Fitting a nanobody to a bacterial DUF2442 protein

This site on a bacterial DUF2442 domain-containing protein mixes aromatic and aliphatic side chains with acids, amides and backbone groups. A binder has to cover the greasy parts without leaving polar atoms cut off from both water and a partner. Here the binder is a nanobody, and every structure and binding effect described is a computational prediction, not a measurement.

The target: MVKITHLEVLEPFQLHLVFDDGVEKIIDGTQFIGEDSFTKPLADPLYFKQVQIYKNGRGIYWSNDYDICPDNLRYYIHAIETRSLQTTQVA

The starting nanobody: QVQLVESGGGLVQAGGSLRLSCAASGIIFSRYNMAWYRQDPGKQRALVARITTGGYITYDDSVKGRFTISRDNAKNTVHLQMNSLKPEDTAVYYCNAFDIFSFRDYWGQGTQVTVSS

A model of the two together, with the target as the first chain:
């Protein structure tokens, strides 16, 4: 399992992530905005911005305990560069 | 077994409209984010539009204001209304269903959209 070494929220819902294998990704966080109690609050940019890395680097989480493991972010989420229809980023 | 079936593609003149439909079976449809992707020759599939389980909608900048995504959870369908079509909209369009908890996704076989000048 990869670990996350850096997390930054770019305006308004983008996640800039660096993994311990040296890969960087920018991810469109709007795809996590759902209807349930874990994911509905993510629609508020001020709440979304509160995301943190676990101390061991083994995920990101919000204060309501919604979390995402690093392998899902690294391997199973397309990078945001696809939003402009060109990219050198790893998906 | 999960199945996504796209329909509504075809040949249309520039400035015209098409409505794509995707019928889903074998999933609990209301639990999935639904999306349309396109694939250009020699490229990876690119997001065109997404609608989340909570109704949050995202469009690629190139289609904003021209395309509209919608979902009908009672009928297990997602639609893409494509207005003011341009030749550069020519591509194969794919329906995608994605669960943000399991990170499982499913794809349809694609439907061809061709916009002539």
């Amino acid at each position: 399992m990869v670990k996350i070494t850096h997390l930054e929220v770019l305006e308004p819902f983008q996640l800039h992530l660096v993994f311990d294998d040296g890969v960087e990704k920018i991810i469109d966080g709007t795809q996590f905005i759902g209807e349930d109690s874990f994911t509905k609050p993510l629609a508020d940019p001020l709440y979304f911005k509160q995301v943190q890395i676990y101390k061991n680097g083994r995920g990101i989480y919000w204060s309501n305990d919604y979390d995402i493991c690093p392998d899902n972010l690294r391997y199973y989420i397309h990078a945001i560069e696809t939003r402009s229809l060109q990219t050198t980023q790893v998906a | 077994q999960v199945q996504l079936v796209e329909s509504g593609g075809g040949l249309v003149q520039a400035g015209g409209s098409l409505r794509l439909s995707c019928a889903a079976s074998g999933i609990i449809f209301s639990r999935y984010n639904m999306a349309w992707y396109r694939q250009d020759p020699g490229k990876q599939r690119a997001l065109v539009a997404r609608i989340t389980t909570g109704g949050y909608i995202t469009y690629d900048d190139s289609v904003k204001g021209r395309f509209t995504i919608s979902r009908d959870n009672a009928k297990n369908t997602v639609h893409l209304q494509m207005n003011s079509l341009k030749p550069e909209d020519t591509a194969v369009y794919y329906c995608n269903a994605f669960d943000i908890f399991s990170f499982r996704d499913y794809w349809g076989q694609g439907t061809q959209v061709t916009v002539s000048s």

Numbering runs sequentially along each chain, with no antibody scheme. At the start, the nanobody's CDR1 and CDR2 meet the target's stretch from D28 to I33, while CDR3 lays hydrophobic side chains against the target's F32, Y66, I68 and their neighbours. Mutations are always in the nanobody, and each variant is compared with the parent, the best design so far.

Q: In CDR2, T52 packs against the target's I33 and hydrogen-bonds to its backbone, and G54 grazes the same loop. F101 in CDR3 rests on the target's D36, T39 and Y66. Is T52->L with G54->R and F101->L predicted to bind better, worse or the same?

A: Far worse, with no reliable pose. Leucine lacks threonine's hydrogen-bonding hydroxyl, which may contribute, but any of the mutations could be responsible.

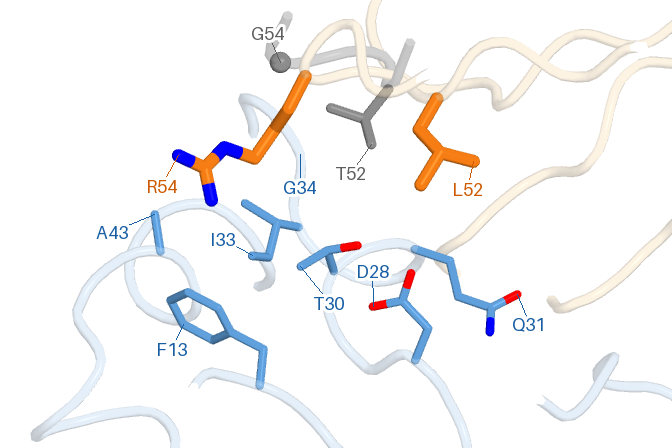
T52->L and G54->R near the target's T30, Q31, I33 and G34, with old side chains gray, new ones orange and target residues blue. In every panel, a dashed line is a polar contact in that particular model; a bond that most other predictions lack is treated as absent in the text.

Q: I28 in CDR1 has no steady contact. In CDR2, Y56 packs on the target's T30 and I33, and T58 hydrogen-bonds to that T30. Is I28->T with Y56->W and T58->I a predicted downgrade?

A: No, an upgrade, and this becomes the parent. The pose shifts: W56 lies against the target's I33 and A43, I58 meets its F13 and T30, and the nanobody's T28 still has no steady partner. The nanobody's N33 also gains a hydrogen bond to the target's I33 backbone. More hydrophobic coverage plausibly helps, though no mutation is isolated.

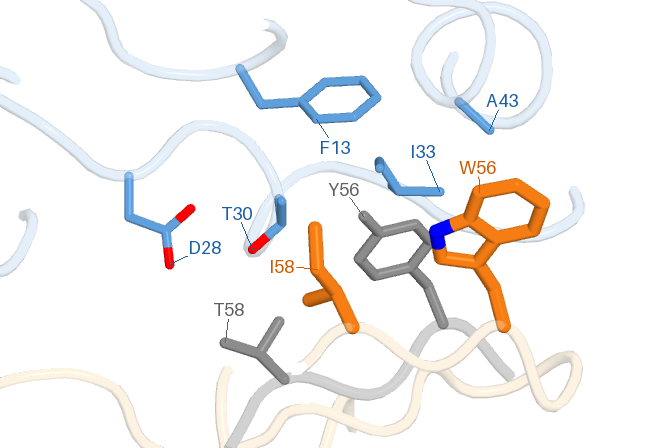
Y56->W and T58->I with the target's F13, T30, I33 and A43.

Q: In the new parent, R104 in CDR3 hydrogen-bonds to the target's N72 and packs on its Y76. Does R104->T tend to improve or spoil predicted binding?

A: It tends to spoil it, and the model settles on no convincing pose. Threonine is probably too short to replace arginine, which can lie along a ring and donate a hydrogen bond at its tip.

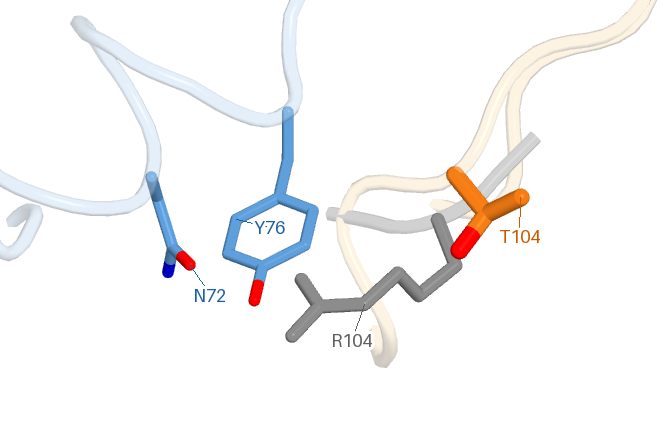
R104->T beside the target's N72 and Y76.

Q: Within CDR3, F98 packs on the target's Q31 and F32, while S102 and D105 only brush its N72 and H78, respectively. Does F98->L with S102->A and D105->N improve predicted affinity?

A: No, it drops sharply, leaving no trustworthy pose. Losing the ring at 98 is a natural suspect, although lightly contacting residues can still shape a loop.

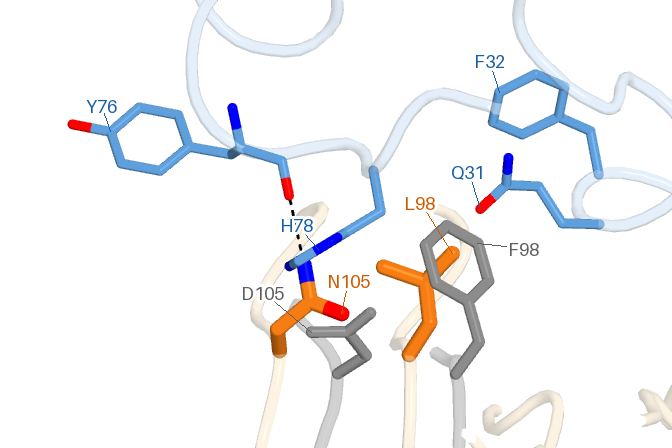
F98->L and D105->N with the target's Q31, F32, Y76 and H78.

Q: G54 and S102 skim the target's E35 and N72, respectively, and R104 holds its N72 and Y76. Would G54->Y with S102->Q and R104->M change predicted binding?

A: Yes, it is much weaker, with no dependable pose. Methionine is long but lacks arginine's hydrogen-bond donors, and the other mutations add bulk where there may be little room.

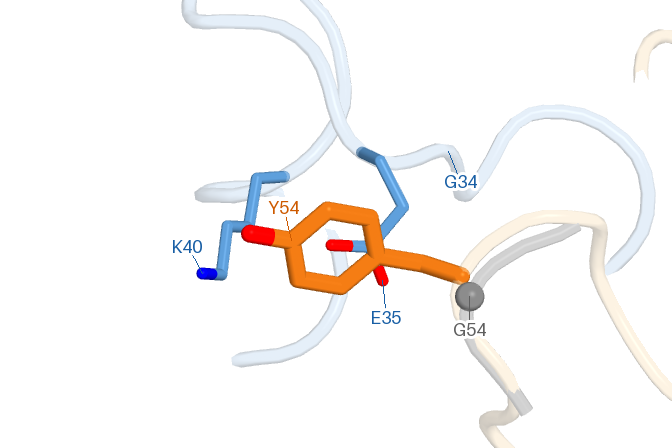
G54->Y, overlaid on the parent's pose, near the target's G34, E35 and K40.

Q: G54 sits just off the target's E35, F98 on its Q31 and F32, and R104 on its N72 and Y76. How does G54->S with F98->I and R104->T compare with the parent in predicted binding?

A: It is far worse, and cannot be placed with confidence. R104->T already hurts alone, so the larger drop suggests a further cost from at least one of the others.

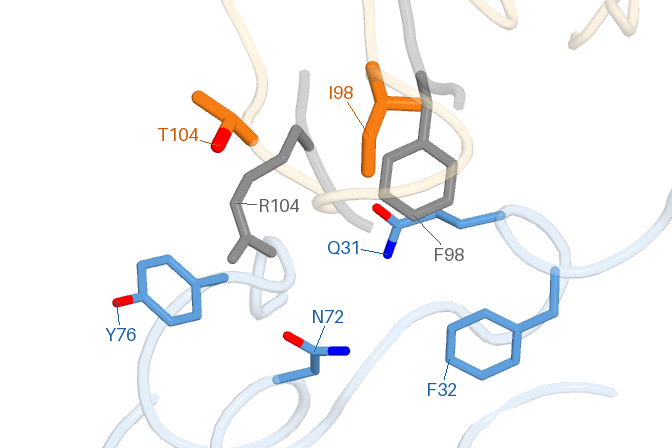
F98->I and R104->T with the target's Q31, F32, N72 and Y76.

Q: I58 packs on the target's F13 and T30, F98 on its Q31 and F32, and R104 reaches its N72 and Y76. Should I58->M with F98->T and R104->H count as a predicted downgrade?

A: Yes, a large one, again without a reliable pose. Threonine offers much less packing surface than phenylalanine and histidine less reach than arginine, but their effects cannot be separated.

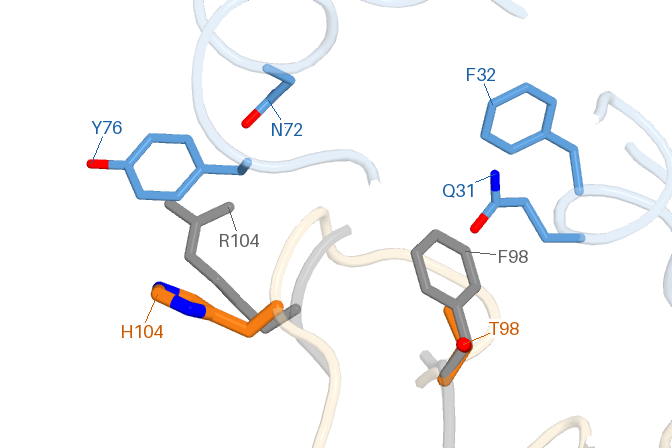
R104->H and F98->T, overlaid on the parent's pose, with the target's Q31, F32, N72 and Y76.

Q: Does R104->Q alone, at the residue touching the target's N72 and Y76, help or harm predicted binding?

A: It harms it. Q104 makes no steady contact with the target. Glutamine can donate hydrogen bonds, so polarity alone seems insufficient, and arginine's length or charge may matter.

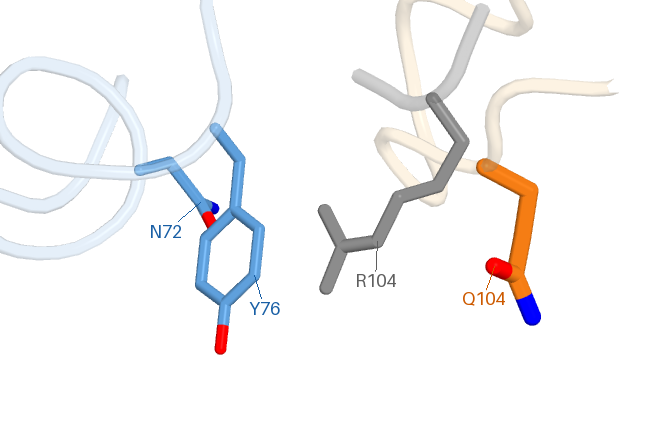
R104->Q beside the target's N72 and Y76.

Q: R104->G removes the side chain that meets the target's N72 and Y76 altogether. Does predicted affinity improve?

A: No, it drops. G104 has no lasting contact and the pose shifts. F98 picks up the target's H78 and F103 its Y76, but N33 loses its bond to the target's I33 backbone and R50 lets go of the target's T30. The arginine may help seat the whole nanobody.

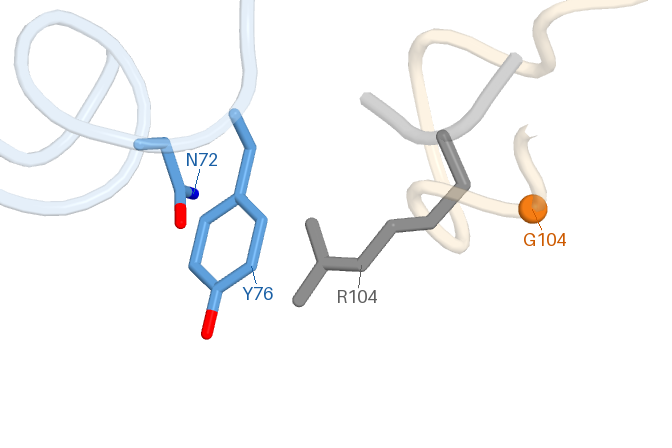
R104->G beside the target's N72 and Y76.

Q: N33 in CDR1 hydrogen-bonds to the target's backbone at Q31 and I33. R50 in CDR2 forms a salt bridge with the target's D28, hydrogen-bonds to its T30 and packs on T30 and Q31. R104 meets the target's N72 and Y76. Would N33->V with R50->H and R104->N be expected to bind any differently?

A: Yes, far more weakly, and no clear pose emerges. Valine's side chain cannot hydrogen-bond and histidine is short and mostly uncharged, so several polar anchors probably go at once.

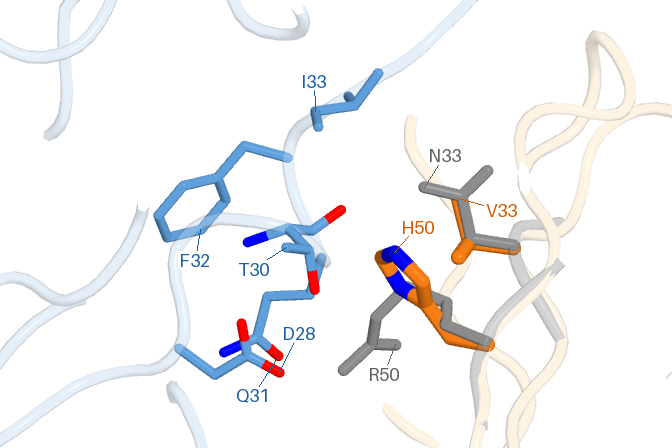
R50->H and N33->V, overlaid on the parent's pose, with the target's D28, T30, Q31 and I33.

Q: R31 in CDR1 has no steady contact. In CDR3, I100 packs on the target's F32 and T39 and makes a backbone hydrogen bond to its Y66, while F101 rests on its D36 and T39. Is R31->K with I100->P and F101->R better, worse or the same for predicted binding?

A: Far better, and it becomes the parent. K31 stays out of steady contact, and P100 keeps the isoleucine's contacts, perhaps while stiffening the loop. R101 packs on the target's D36 and F38 and forms a salt bridge with D36. Facing an acid with a positive charge is an appealing explanation, though not separately tested. R104 loses its contacts with the target's N72 and Y76, so those are dispensable in this design.

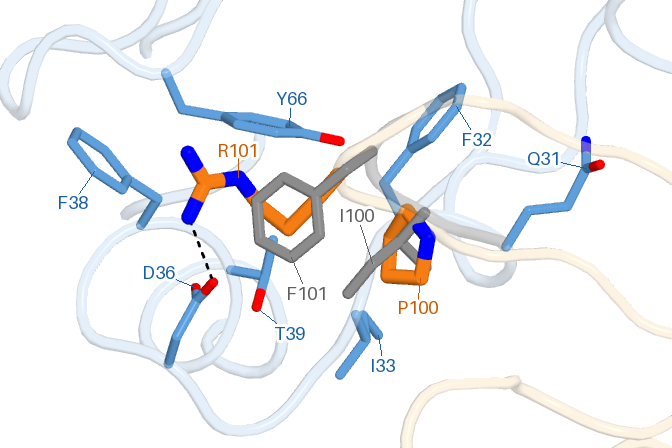
I100->P and F101->R with the target's F32, D36, F38, T39 and Y66.

Q: R50 engages the target's D28, T30 and Q31, and G54 grazes its E35. F103 in CDR3 nestles among the target's F32, Y66, I68, N72 and I77. Is R50->I with G54->N and F103->Y a predicted step down?

A: Yes, a steep one, with no credible pose. Isoleucine cannot form the salt bridge, and tyrosine brings a hydroxyl into a largely hydrophobic pocket. Either could be costly.

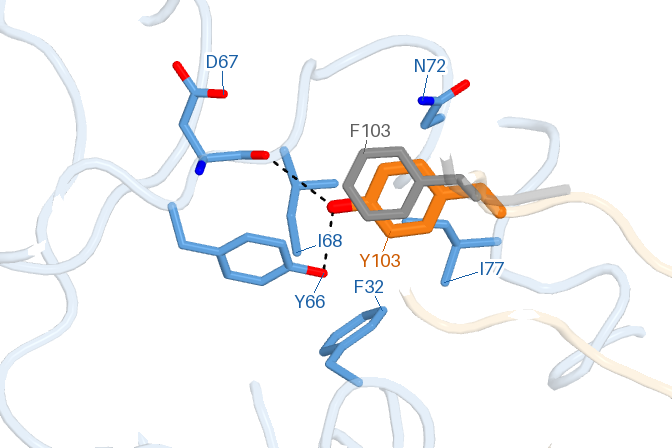
F103->Y among the target's F32, Y66, D67, I68, N72 and I77.

Q: T53 in CDR2 makes only glancing contact with the target's G34 and E35. Does T53->N tend to improve or spoil predicted binding?

A: It tends to improve it, and is carried forward. N53 packs on the target's G34 and hydrogen-bonds to its E35 backbone. The amide reaches a little farther than threonine's hydroxyl, apparently just enough.

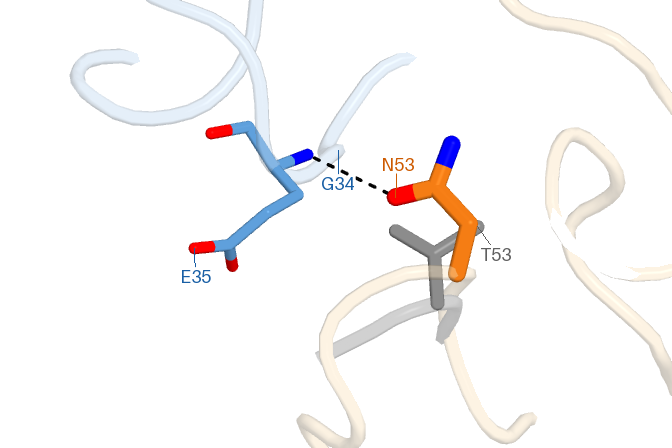
T53->N beside the target's G34 and E35.

Q: F103 fills the pocket lined by the target's F32, Y66, I68, N72 and I77. Does F103->Y alone raise predicted affinity?

A: No, it falls sharply. Yet Y103 keeps the same packing partners and adds a hydrogen bond to the target's D67 backbone, while W56 regains contact with the target's A43. The contacts do not explain the loss. Perhaps burying the hydroxyl costs more than its bond repays.

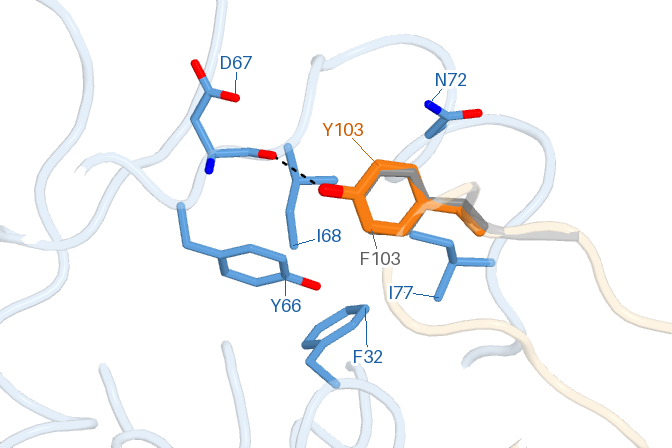
F103->Y with the target's F32, Y66, D67, I68, N72 and I77.

Q: I58 now only brushes the target's T30, F98 packs on its Q31, F32 and I77, and R101 pairs with its D36 and lies on its F38. Would I58->T with F98->Y and R101->Q alter predicted binding?

A: Yes, it becomes far weaker, with no settled pose. Glutamine gives up the charge facing the target's D36, and a hydroxyl at 98 may fit poorly, but the blame cannot be assigned.

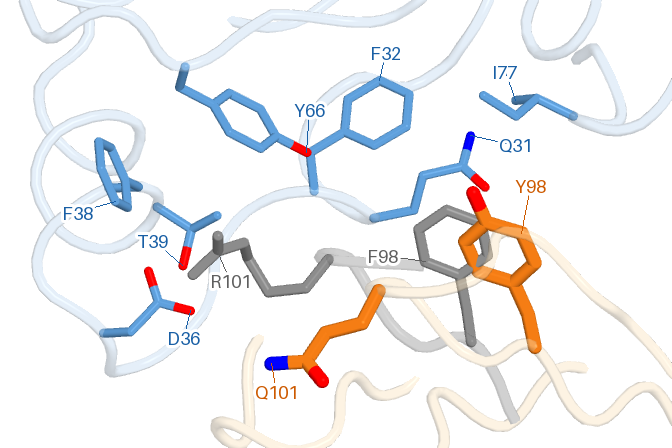
F98->Y and R101->Q with the target's Q31, F32, D36, F38 and I77.

Q: T52 packs on the target's I33. Is T52->M predicted to bind better, worse or the same?

A: Far worse. M52 still packs on the target's I33, and W56 picks up its A43, so the contacts give no clear reason. This spot may need a compact side chain, which would also fit the earlier variant containing T52->L.

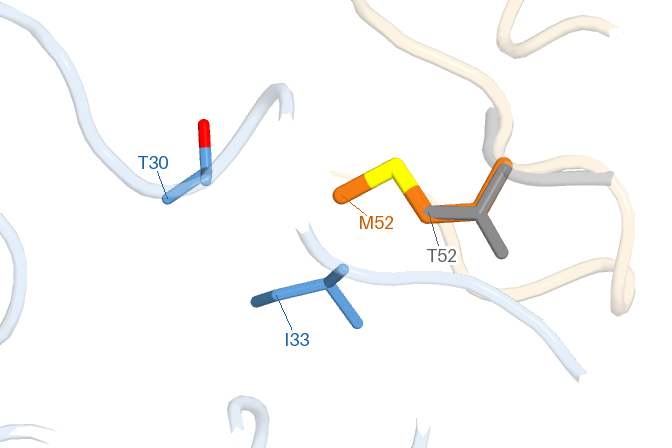
T52->M beside the target's T30 and I33.

The best design overall carries I28->T, R31->K, T53->N, Y56->W, T58->I, I100->P and F101->R. It is predicted to bind far better than the start, with a confidently modelled interface that also brings framework residues Y37, R45 and W107 to the target's H78.

Its sequence: QVQLVESGGGLVQAGGSLRLSCAASGITFSKYNMAWYRQDPGKQRALVARITNGGWIIYDDSVKGRFTISRDNAKNTVHLQMNSLKPEDTAVYYCNAFDPRSFRDYWGQGTQVTVSS

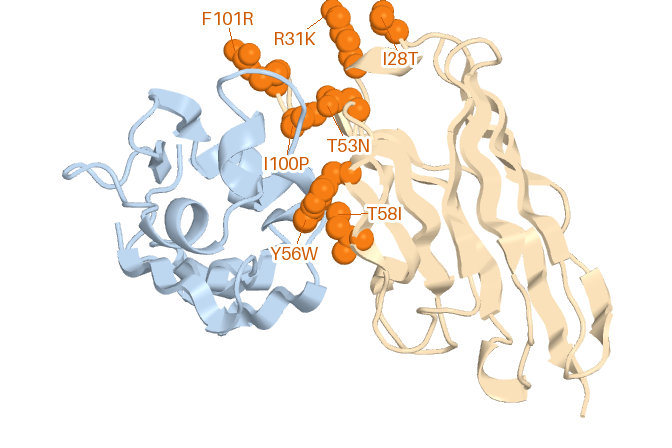
The whole final complex, with the target pale blue, the nanobody pale orange and side chains that differ from the start as orange spheres.

For this target, the predictions favor a hydrophobic centre ringed by well-matched polar groups. The centre is phenylalanine at 103 in the pocket around the target's F32, Y66 and I68, flanked by F98 and P100, with W56 covering the target's I33. Around it, arginines at 50 and 101 pair with the target's D28 and D36, and asparagines at 33 and 53 bond to the target's backbone between Q31 and E35. Among these preferences, only F103 and N53 are tested by single mutations.

The predictions also favor keeping threonine at 52 and arginine at 104, although the latter's contacts do not persist. They argue against tyrosine at 103, methionine at 52, and threonine, glutamine or glycine at 104. G54 and F98 are best left alone, with the caveat that their replacements only ever appear alongside other mutations.